# Side-chain replacements in a minibinder against a DUF2620 protein

The surface this binder covers is mostly helical. One stretch mixes charged and nonpolar side chains, while another presents alanine, methionine and leucine. It belongs to a DUF2620 domain-containing protein from Bacillota, and the 85-residue minibinder lays its β-strands across it.

Target sequence: MIRIVIGGQMGKDDIKKTLVKLIGDKEVDIFIKNDLDAAMAIKNGEADYYIGACETGAGGALAMATALLGSTHTVTVASPSKVLSEEEIAEEINGKGKVAFGFTINTKDTVLPILVKYLVK

Starting binder: QTYEELFDEYMKLLLKEAEEILKEKNETPKKMIFAMRLDEEGYLNFVLAFSTKSGSEYLLESRIKIYEPDEEDPEMLVDLTPLFN

Structure prediction before any mutation:
Amino acid sequence: MIRIVIGGQMGKDDIKKTLVKLIGDKEVDIFIKNDLDAAMAIKNGEADYYIGACETGAGGALAMATALLGSTHTVTVASPSKVLSEEEIAEEINGKGKVAFGFTINTKDTVLPILVKYLVK
Amino acid sequence: QTYEELFDEYMKLLLKEAEEILKEKNETPKKMIFAMRLDEEGYLNFVLAFSTKSGSEYLLESRIKIYEPDEEDPEMLVDLTPLFN
């Protein structure tokens, strides 16, 4: 069973609702934590993936995760200045093994379907 | 300089900063995590992440260059043997 922890600075309930709709009846555990606990959930093997949003894209969604896990495990998939293509996101997940994903909240409806497609199979 | 001395130095530095923040904000800590990580650029990163009972979260970081990753035979700038072996 895939375990997704929601961190970040805002929109956690909305992210969870959107994920539940996109995932449907697949067996996925989705839970919300503050940023420190969410990052530690990944580090301790209590969650498989981290998803979080911030307002400005200055890295606030992933600051704890990057500091505690290392930048090789985290990626900002969308911000006002850059939105990764579906192919780029797939490469970050499948090719580079990223497990922590950040984005600006205004991109939620664009990026969450892509993330679900590649993280939940 | 040994790993123990580096760890003690950086932990005290970050803890002192954390104590100043907690005093200035009049907050009580709830959870604190110390972490140390050697990155691909040759930095040893020290992290103090903490949360408060009010729900605030803080991230304090410092780093020191240990080696240059592009050297074929890099010389260690500090002795890290006790930690990484």

All structures here are predicted, and every binding outcome is computed from them rather than measured. Each design makes one replacement in the running best, which at first is the starting binder.

## Design 1: K31F

Binder Lys31, on the first strand, rests against target Leu36 and forms a salt bridge with target Asp37. K31F brings a large loss in predicted affinity.

The variant has no reliable bound pose. Phenylalanine is nonpolar like the stem of lysine, but its rigid, uncharged ring probably suits this partly acidic spot poorly.

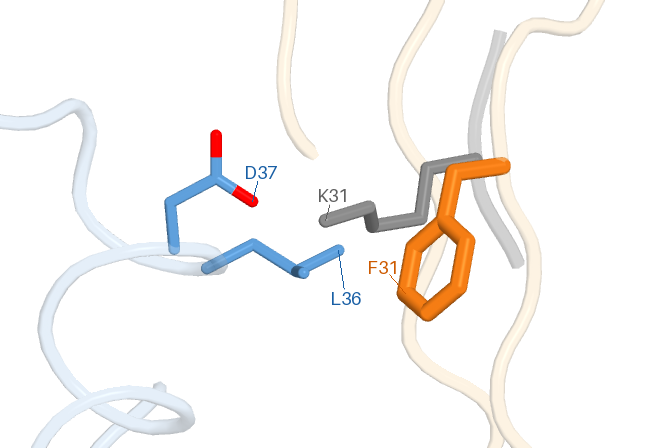
K31F laid onto the earlier pose, with the old side chain gray, the new one orange, and target Leu36 and Asp37 blue. In every panel, a dashed line is a polar contact in that particular model; the text follows the consensus of the predictions, so the two can differ.

## Design 2: E61V

Binder Glu61, on the third strand, only grazes target Ala67. The computed verdict on E61V is that it strongly destabilizes binding.

No convincing complex emerges. Valine usually suits a strand, and so faint an original contact does not explain the result.

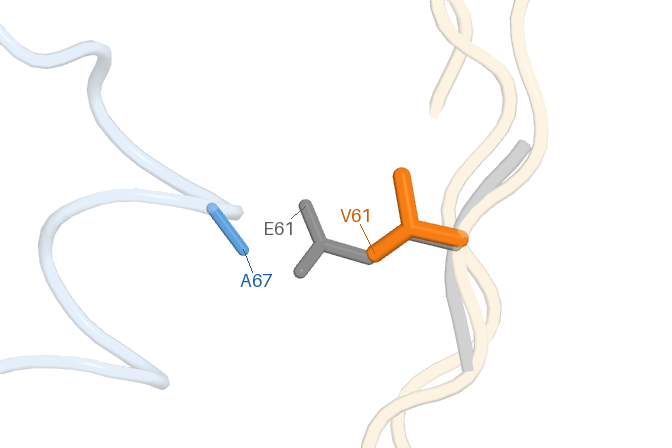
E61V laid onto the earlier pose, beside target Ala67.

## Design 3: E57P

Binder Glu57, on the third strand, lies against target Asn34 and Asp35 and hydrogen-bonds to the backbone of Asp35 and Leu36. The complex bearing E57P is predicted to be far looser than with the running best.

The binder's placement becomes uncertain. Glutamate probably caps the exposed backbone NH groups where a target helix begins. Proline cannot do this, and it may also distort the strand.

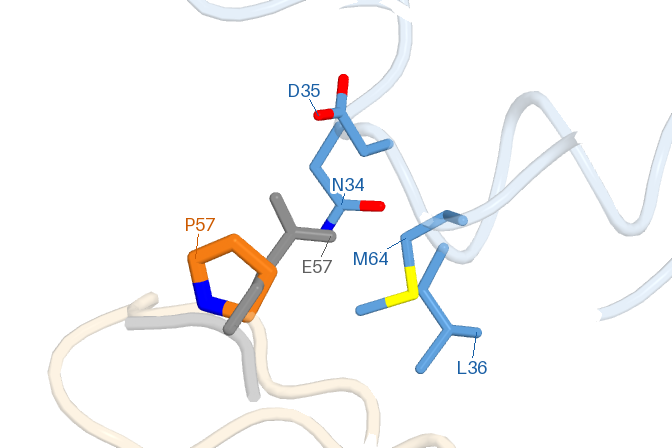
E57P laid onto the earlier pose, with target Asn34, Asp35, Leu36 and Met64.

## Design 4: R37Y

Binder Arg37, on the first strand, hydrogen-bonds to the backbone of target Ala67 and touches target Gly70. The predicted affinity conferred by R37Y far exceeds that of the running best, and the replacement is carried forward.

Tyr37 merely brushes target Thr66 and Ala67. Elsewhere, target Lys43 gains a salt bridge with binder Glu75 and packing from binder Leu77. The benefit may therefore come from a shift in how the binder sits, more than from the ring's own contacts.

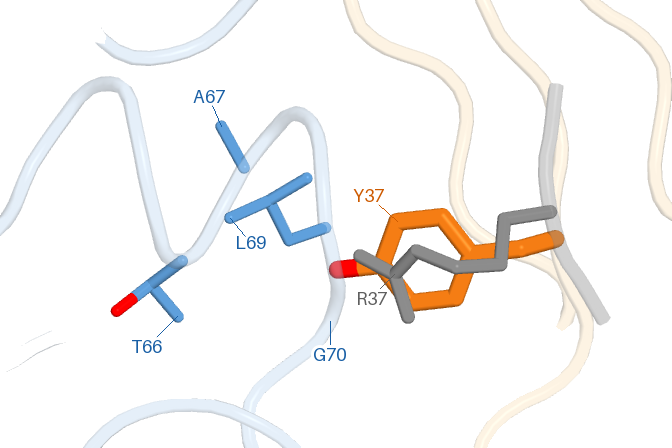
R37Y near target Thr66, Ala67, Leu69 and Gly70.

## Design 5: E57Y

Binder Glu57 still touches target Asn34 and Asp35 and bonds to the backbone of Asp35 and Leu36. For E57Y, the prediction is sharply reduced binding.

No dependable pose is found. Tyrosine fits strands well, so the lost carboxylate is a likelier common cause for this result and the proline one than strand distortion.

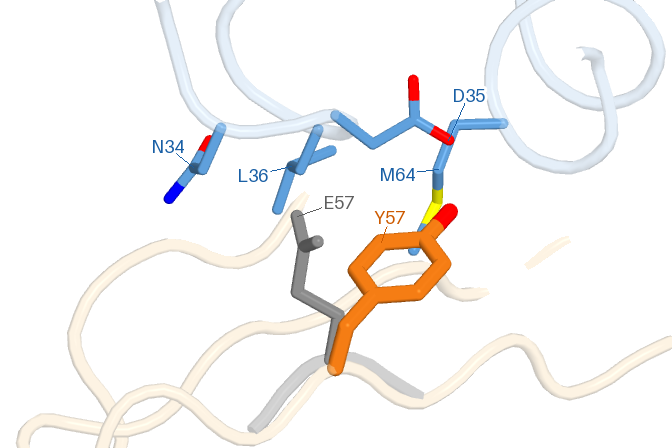
E57Y superimposed on the earlier pose, with target Asn34, Asp35, Leu36 and Met64.

## Design 6: V47Q

Binder Val47, on the second strand, sits against target Ala67. V47Q merits a look because it is predicted to impair binding severely.

The variant settles into no trustworthy arrangement. Valine offers a compact nonpolar partner for alanine's methyl group, whereas glutamine probably pushes a longer, polar side chain into a place with few hydrogen-bond partners.

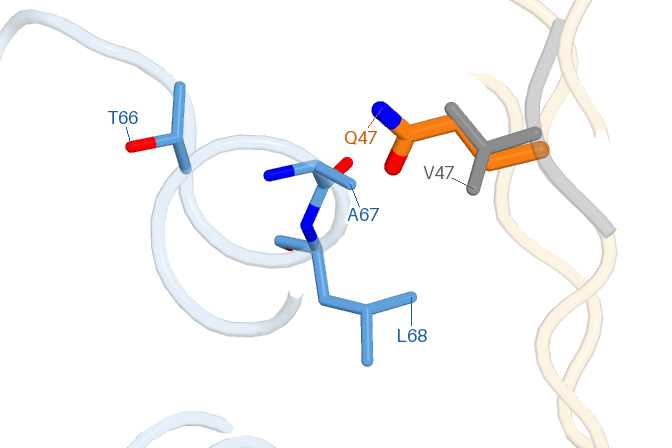
V47Q laid onto the earlier pose, facing target Thr66, Ala67 and Leu68.

## Design 7: A35L

Binder Ala35, on the first strand, scarcely reaches target Leu68. A35L yields a gain in predicted affinity, and this design becomes the running best.

Leu35 packs against target Leu68 and Lys43. The larger nonpolar side chain probably fills space that alanine leaves empty, shielding more hydrophobic surface from water.

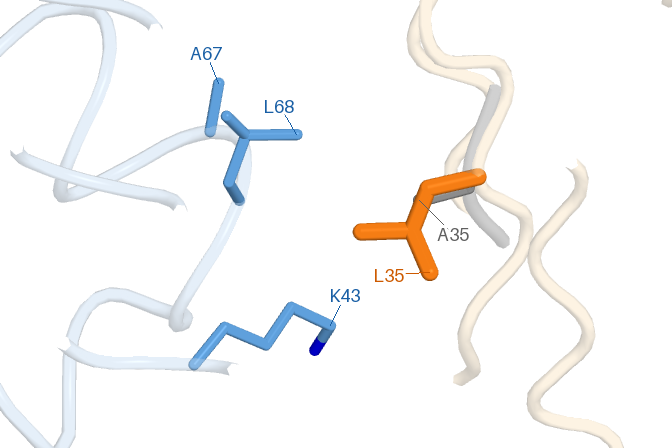
A35L with target Lys43, Ala67 and Leu68.

## Design 8: Y37R

Binder Tyr37 now makes only glancing contact with target Ala67. Y37R, which restores the starting residue, is computed to stabilize binding and is carried forward alongside Leu35.

Arg37 hydrogen-bonds to the backbone of both target Ala67 and Leu68, which may outweigh its proximity to the like charge of target Lys43. Tyrosine ranks higher when binder position 35 is alanine, and arginine when it is leucine. These positions are neighbours on one face of the strand, so leucine plausibly changes how arginine meets the target.

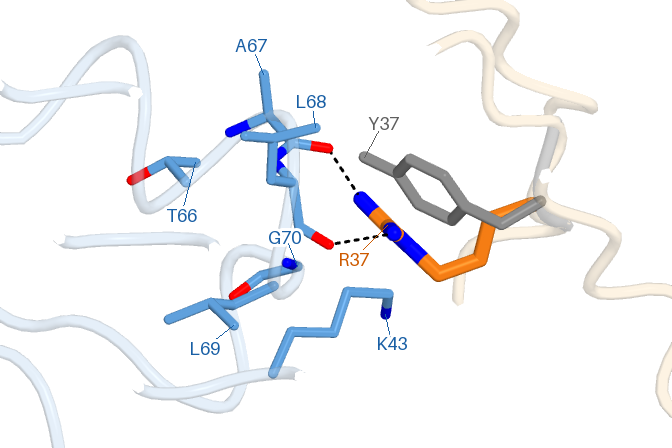
Y37R with target Lys43 and the stretch from Thr66 to Gly70.

## Design 9: V47Y

Binder Val47 continues to rest on target Ala67. With V47Y, the modelled complex is much looser than with the running best.

Tyr47 still touches Ala67, but its surroundings shift. Binder Ala49 loses target Leu68, and binder Arg37 picks up target Gly70. Binder Arg37 and Glu57 also leave the like charges of target Lys43 and Asp35, respectively. Taken with the glutamine result, this suggests that longer, more polar side chains disturb a close fit.

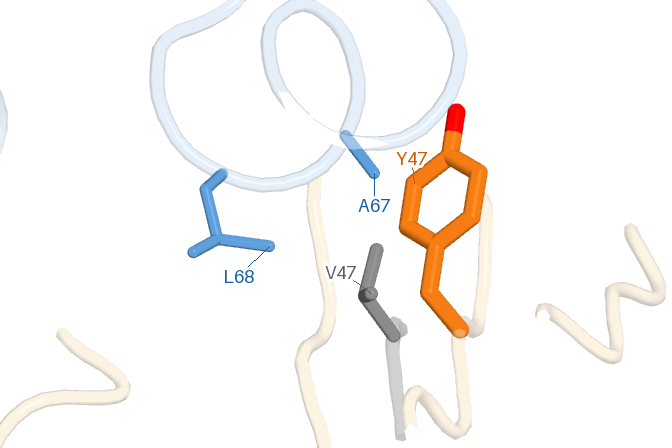
V47Y opposite target Ala67 and Leu68.

## Design 10: L77A

Binder Leu77, on the fourth strand, leans on target Lys43. The expected affinity with L77A trails far behind that of the running best.

Ala77 keeps no lasting target contact, and the salt bridge from binder Glu75 to Lys43 disappears, although binder Ala49 gains contact with target Leu36. Leucine may support the hydrocarbon stem of the lysine, positioning its charged tip for Glu75.

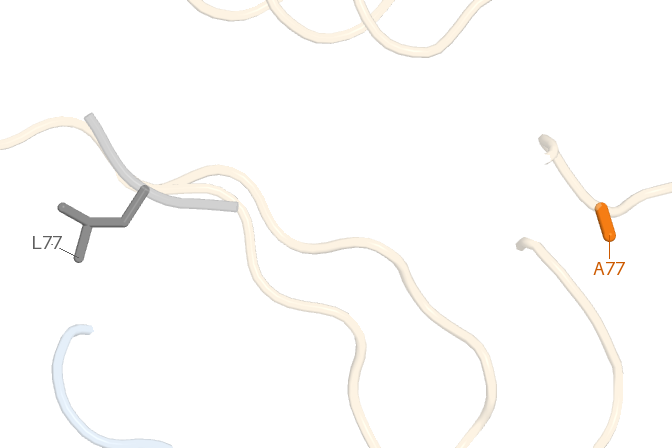
L77A with the old binder laid onto the new pose and no target residue near enough to draw.

## Design 11: E40K

Binder Glu40, in a loop, touches target Thr72. The predicted call on E40K is that it does little to binding, so the running best stands.

Lys40 has no persistent partner on the target. Since the charge reverses and the contact goes without evident cost, this position probably contributes little.

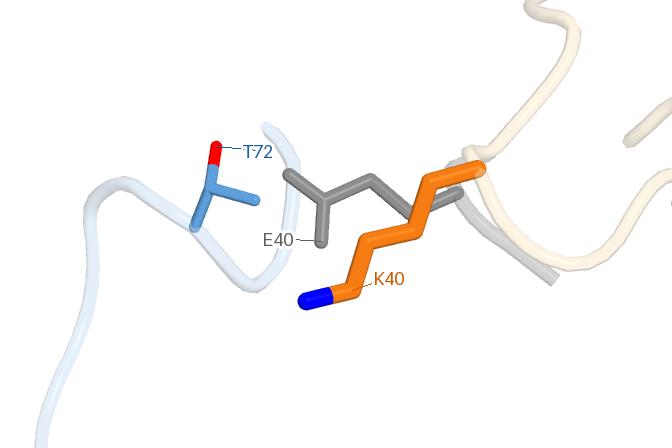
E40K near target Thr72.

## Design 12: L35F

Binder Leu35 nestles against target Leu68. L35F deserves attention because it greatly impairs predicted binding.

The binder cannot be placed with confidence. Although going from alanine to leucine helps in the predictions, a broad, rigid ring may be more than this space can accept.

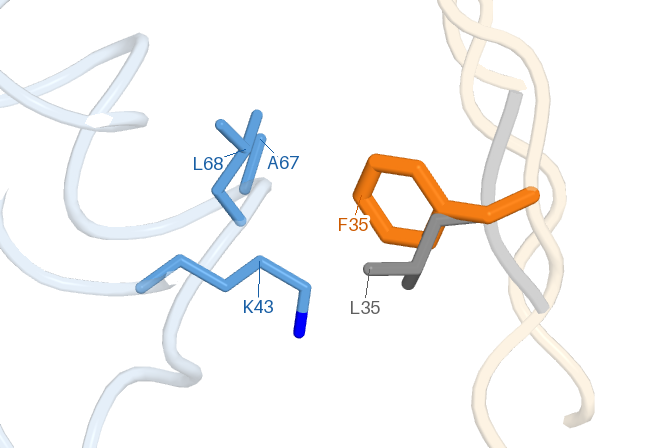
L35F with target Lys43, Ala67 and Leu68.

## Design 13: L59F

Binder Leu59, on the third strand, covers target Ala63, Met64 and Ala67. L59F leaves predicted affinity about level and is not carried forward.

Phe59 covers the same residues. This patch seems to accept either hydrophobic shape, unlike the site facing binder position 35.

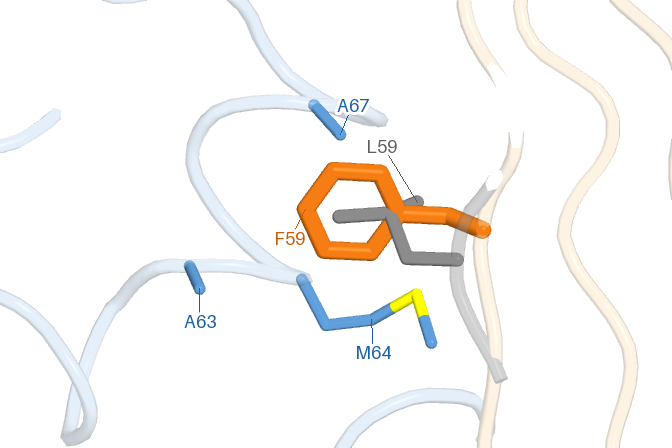
L59F against target Ala63, Met64 and Ala67.

## Design 14: E40Q

Binder Glu40 meets target Thr72 from its loop. The computed verdict on E40Q is roughly neutral for binding, and glutamate stays.

Gln40 just skims Thr72. Glutamine keeps the approximate shape while removing the charge, again suggesting that the charge is dispensable.

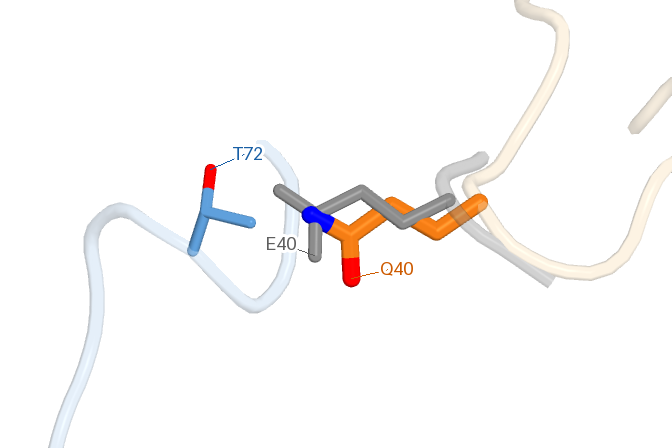
E40Q beside target Thr72.

## Design 15: L35M

Binder Leu35 contacts target Leu68 in the running best. The complex bearing L35M is expected to be far looser.

Met35 reaches both target Leu68 and Lys43, yet Leu68 loses its backbone hydrogen bond from binder Arg37 and its packing with binder Ala49. Arg37 also moves away from Lys43. With alanine, phenylalanine and methionine all ranking lower, leucine's size and branched shape seem to seat the neighbouring residues best.

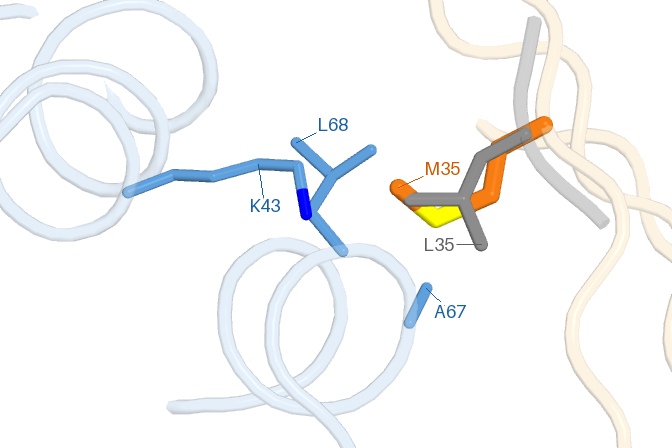
L35M with target Lys43, Ala67 and Leu68.

## Design 16: E57R

Binder Glu57 touches target Asn34 and Asp35 and bonds to the backbone of Asp35 and Leu36, close to the negative charge of Asp35. The predicted affinity conferred by E57R falls far below that of the running best.

No credible pose remains. Arginine might seem a natural partner for aspartate, but its side chain cannot accept hydrogen bonds from backbone NH groups. As with proline and tyrosine, losing the helix cap is the likely cost.

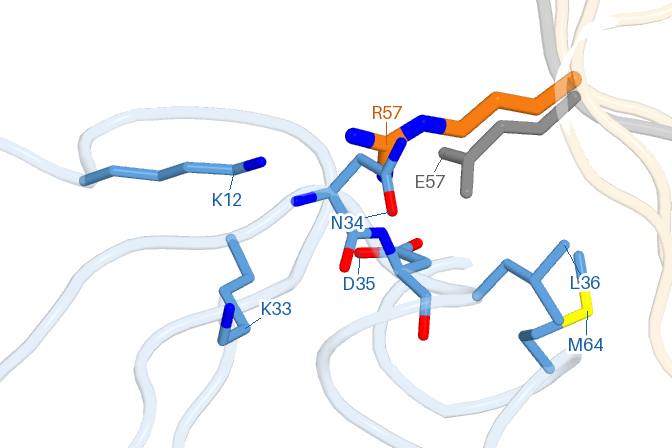
E57R laid onto the earlier pose, with target Lys12, Lys33, Asn34, Asp35, Leu36 and Met64.

## Design 17: E40N

Binder Glu40 lies against target Thr72. For the shorter, uncharged E40N, the prediction is essentially unchanged binding, and the running best is kept.

Asn40 hardly reaches Thr72, and binder Lys31 loses its salt bridge with target Asp37. That this costs so little suggests the K31F result involves more than a missing salt bridge.

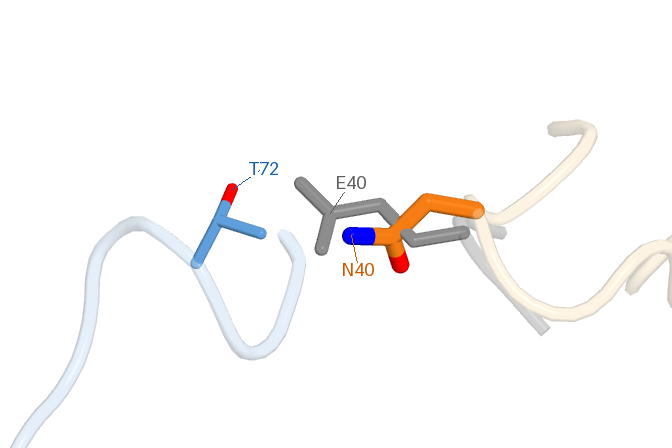
E40N near target Thr72.

## The overall best design

The best design is the one from Design 8: QTYEELFDEYMKLLLKEAEEILKEKNETPKKMIFLMRLDEEGYLNFVLAFSTKSGSEYLLESRIKIYEPDEEDPEMLVDLTPLFN

Because the two replacements at position 37 cancel, it differs from the start only by A35L. Its interface is modelled with confidence, and its predicted binding is far better than the starting binder's.

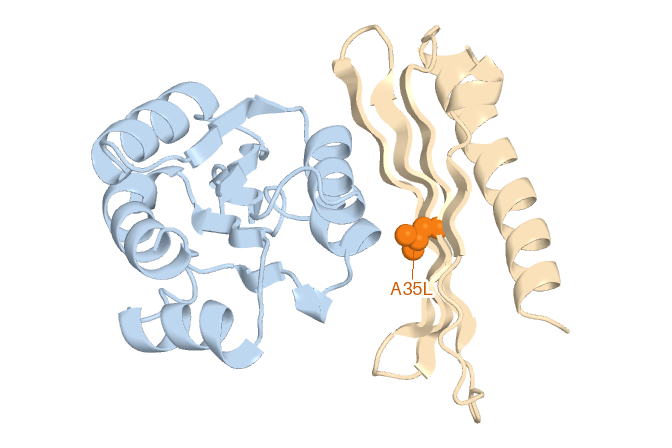
The final complex, with the target pale blue, the binder pale orange and the side chain changed by A35L shown as orange spheres.

## What this target wants from a binder

The predictions favor a closely fitted nonpolar centre. Binder Leu35 meets target Leu68, compact Val47 meets target Ala67, and leucine or phenylalanine at binder position 59 covers target Ala63, Met64 and Ala67. Binder Ile33 adds packing on target Met40, as does binder Ala49 on target Met64 and Leu68, though neither is tested by replacement.

Around that centre, they favor polar side chains that reach the target's backbone: glutamate at binder position 57 and, when Leu35 is present, arginine at 37. They also favor keeping binder Lys31 beside target Leu36 and Asp37, and binder Leu77 against target Lys43, where binder Glu75 forms a salt bridge. Glutamate is preferred to valine at binder position 61 for unclear reasons, while loop position 40 tolerates every replacement tried.

On the binder, the predictions argue against phenylalanine at 31, phenylalanine or methionine at 35, longer polar side chains at 47, and trimming 35 or 77 to alanine. They also argue against giving up the backbone hydrogen bonds of Glu57 for a seemingly better charge match.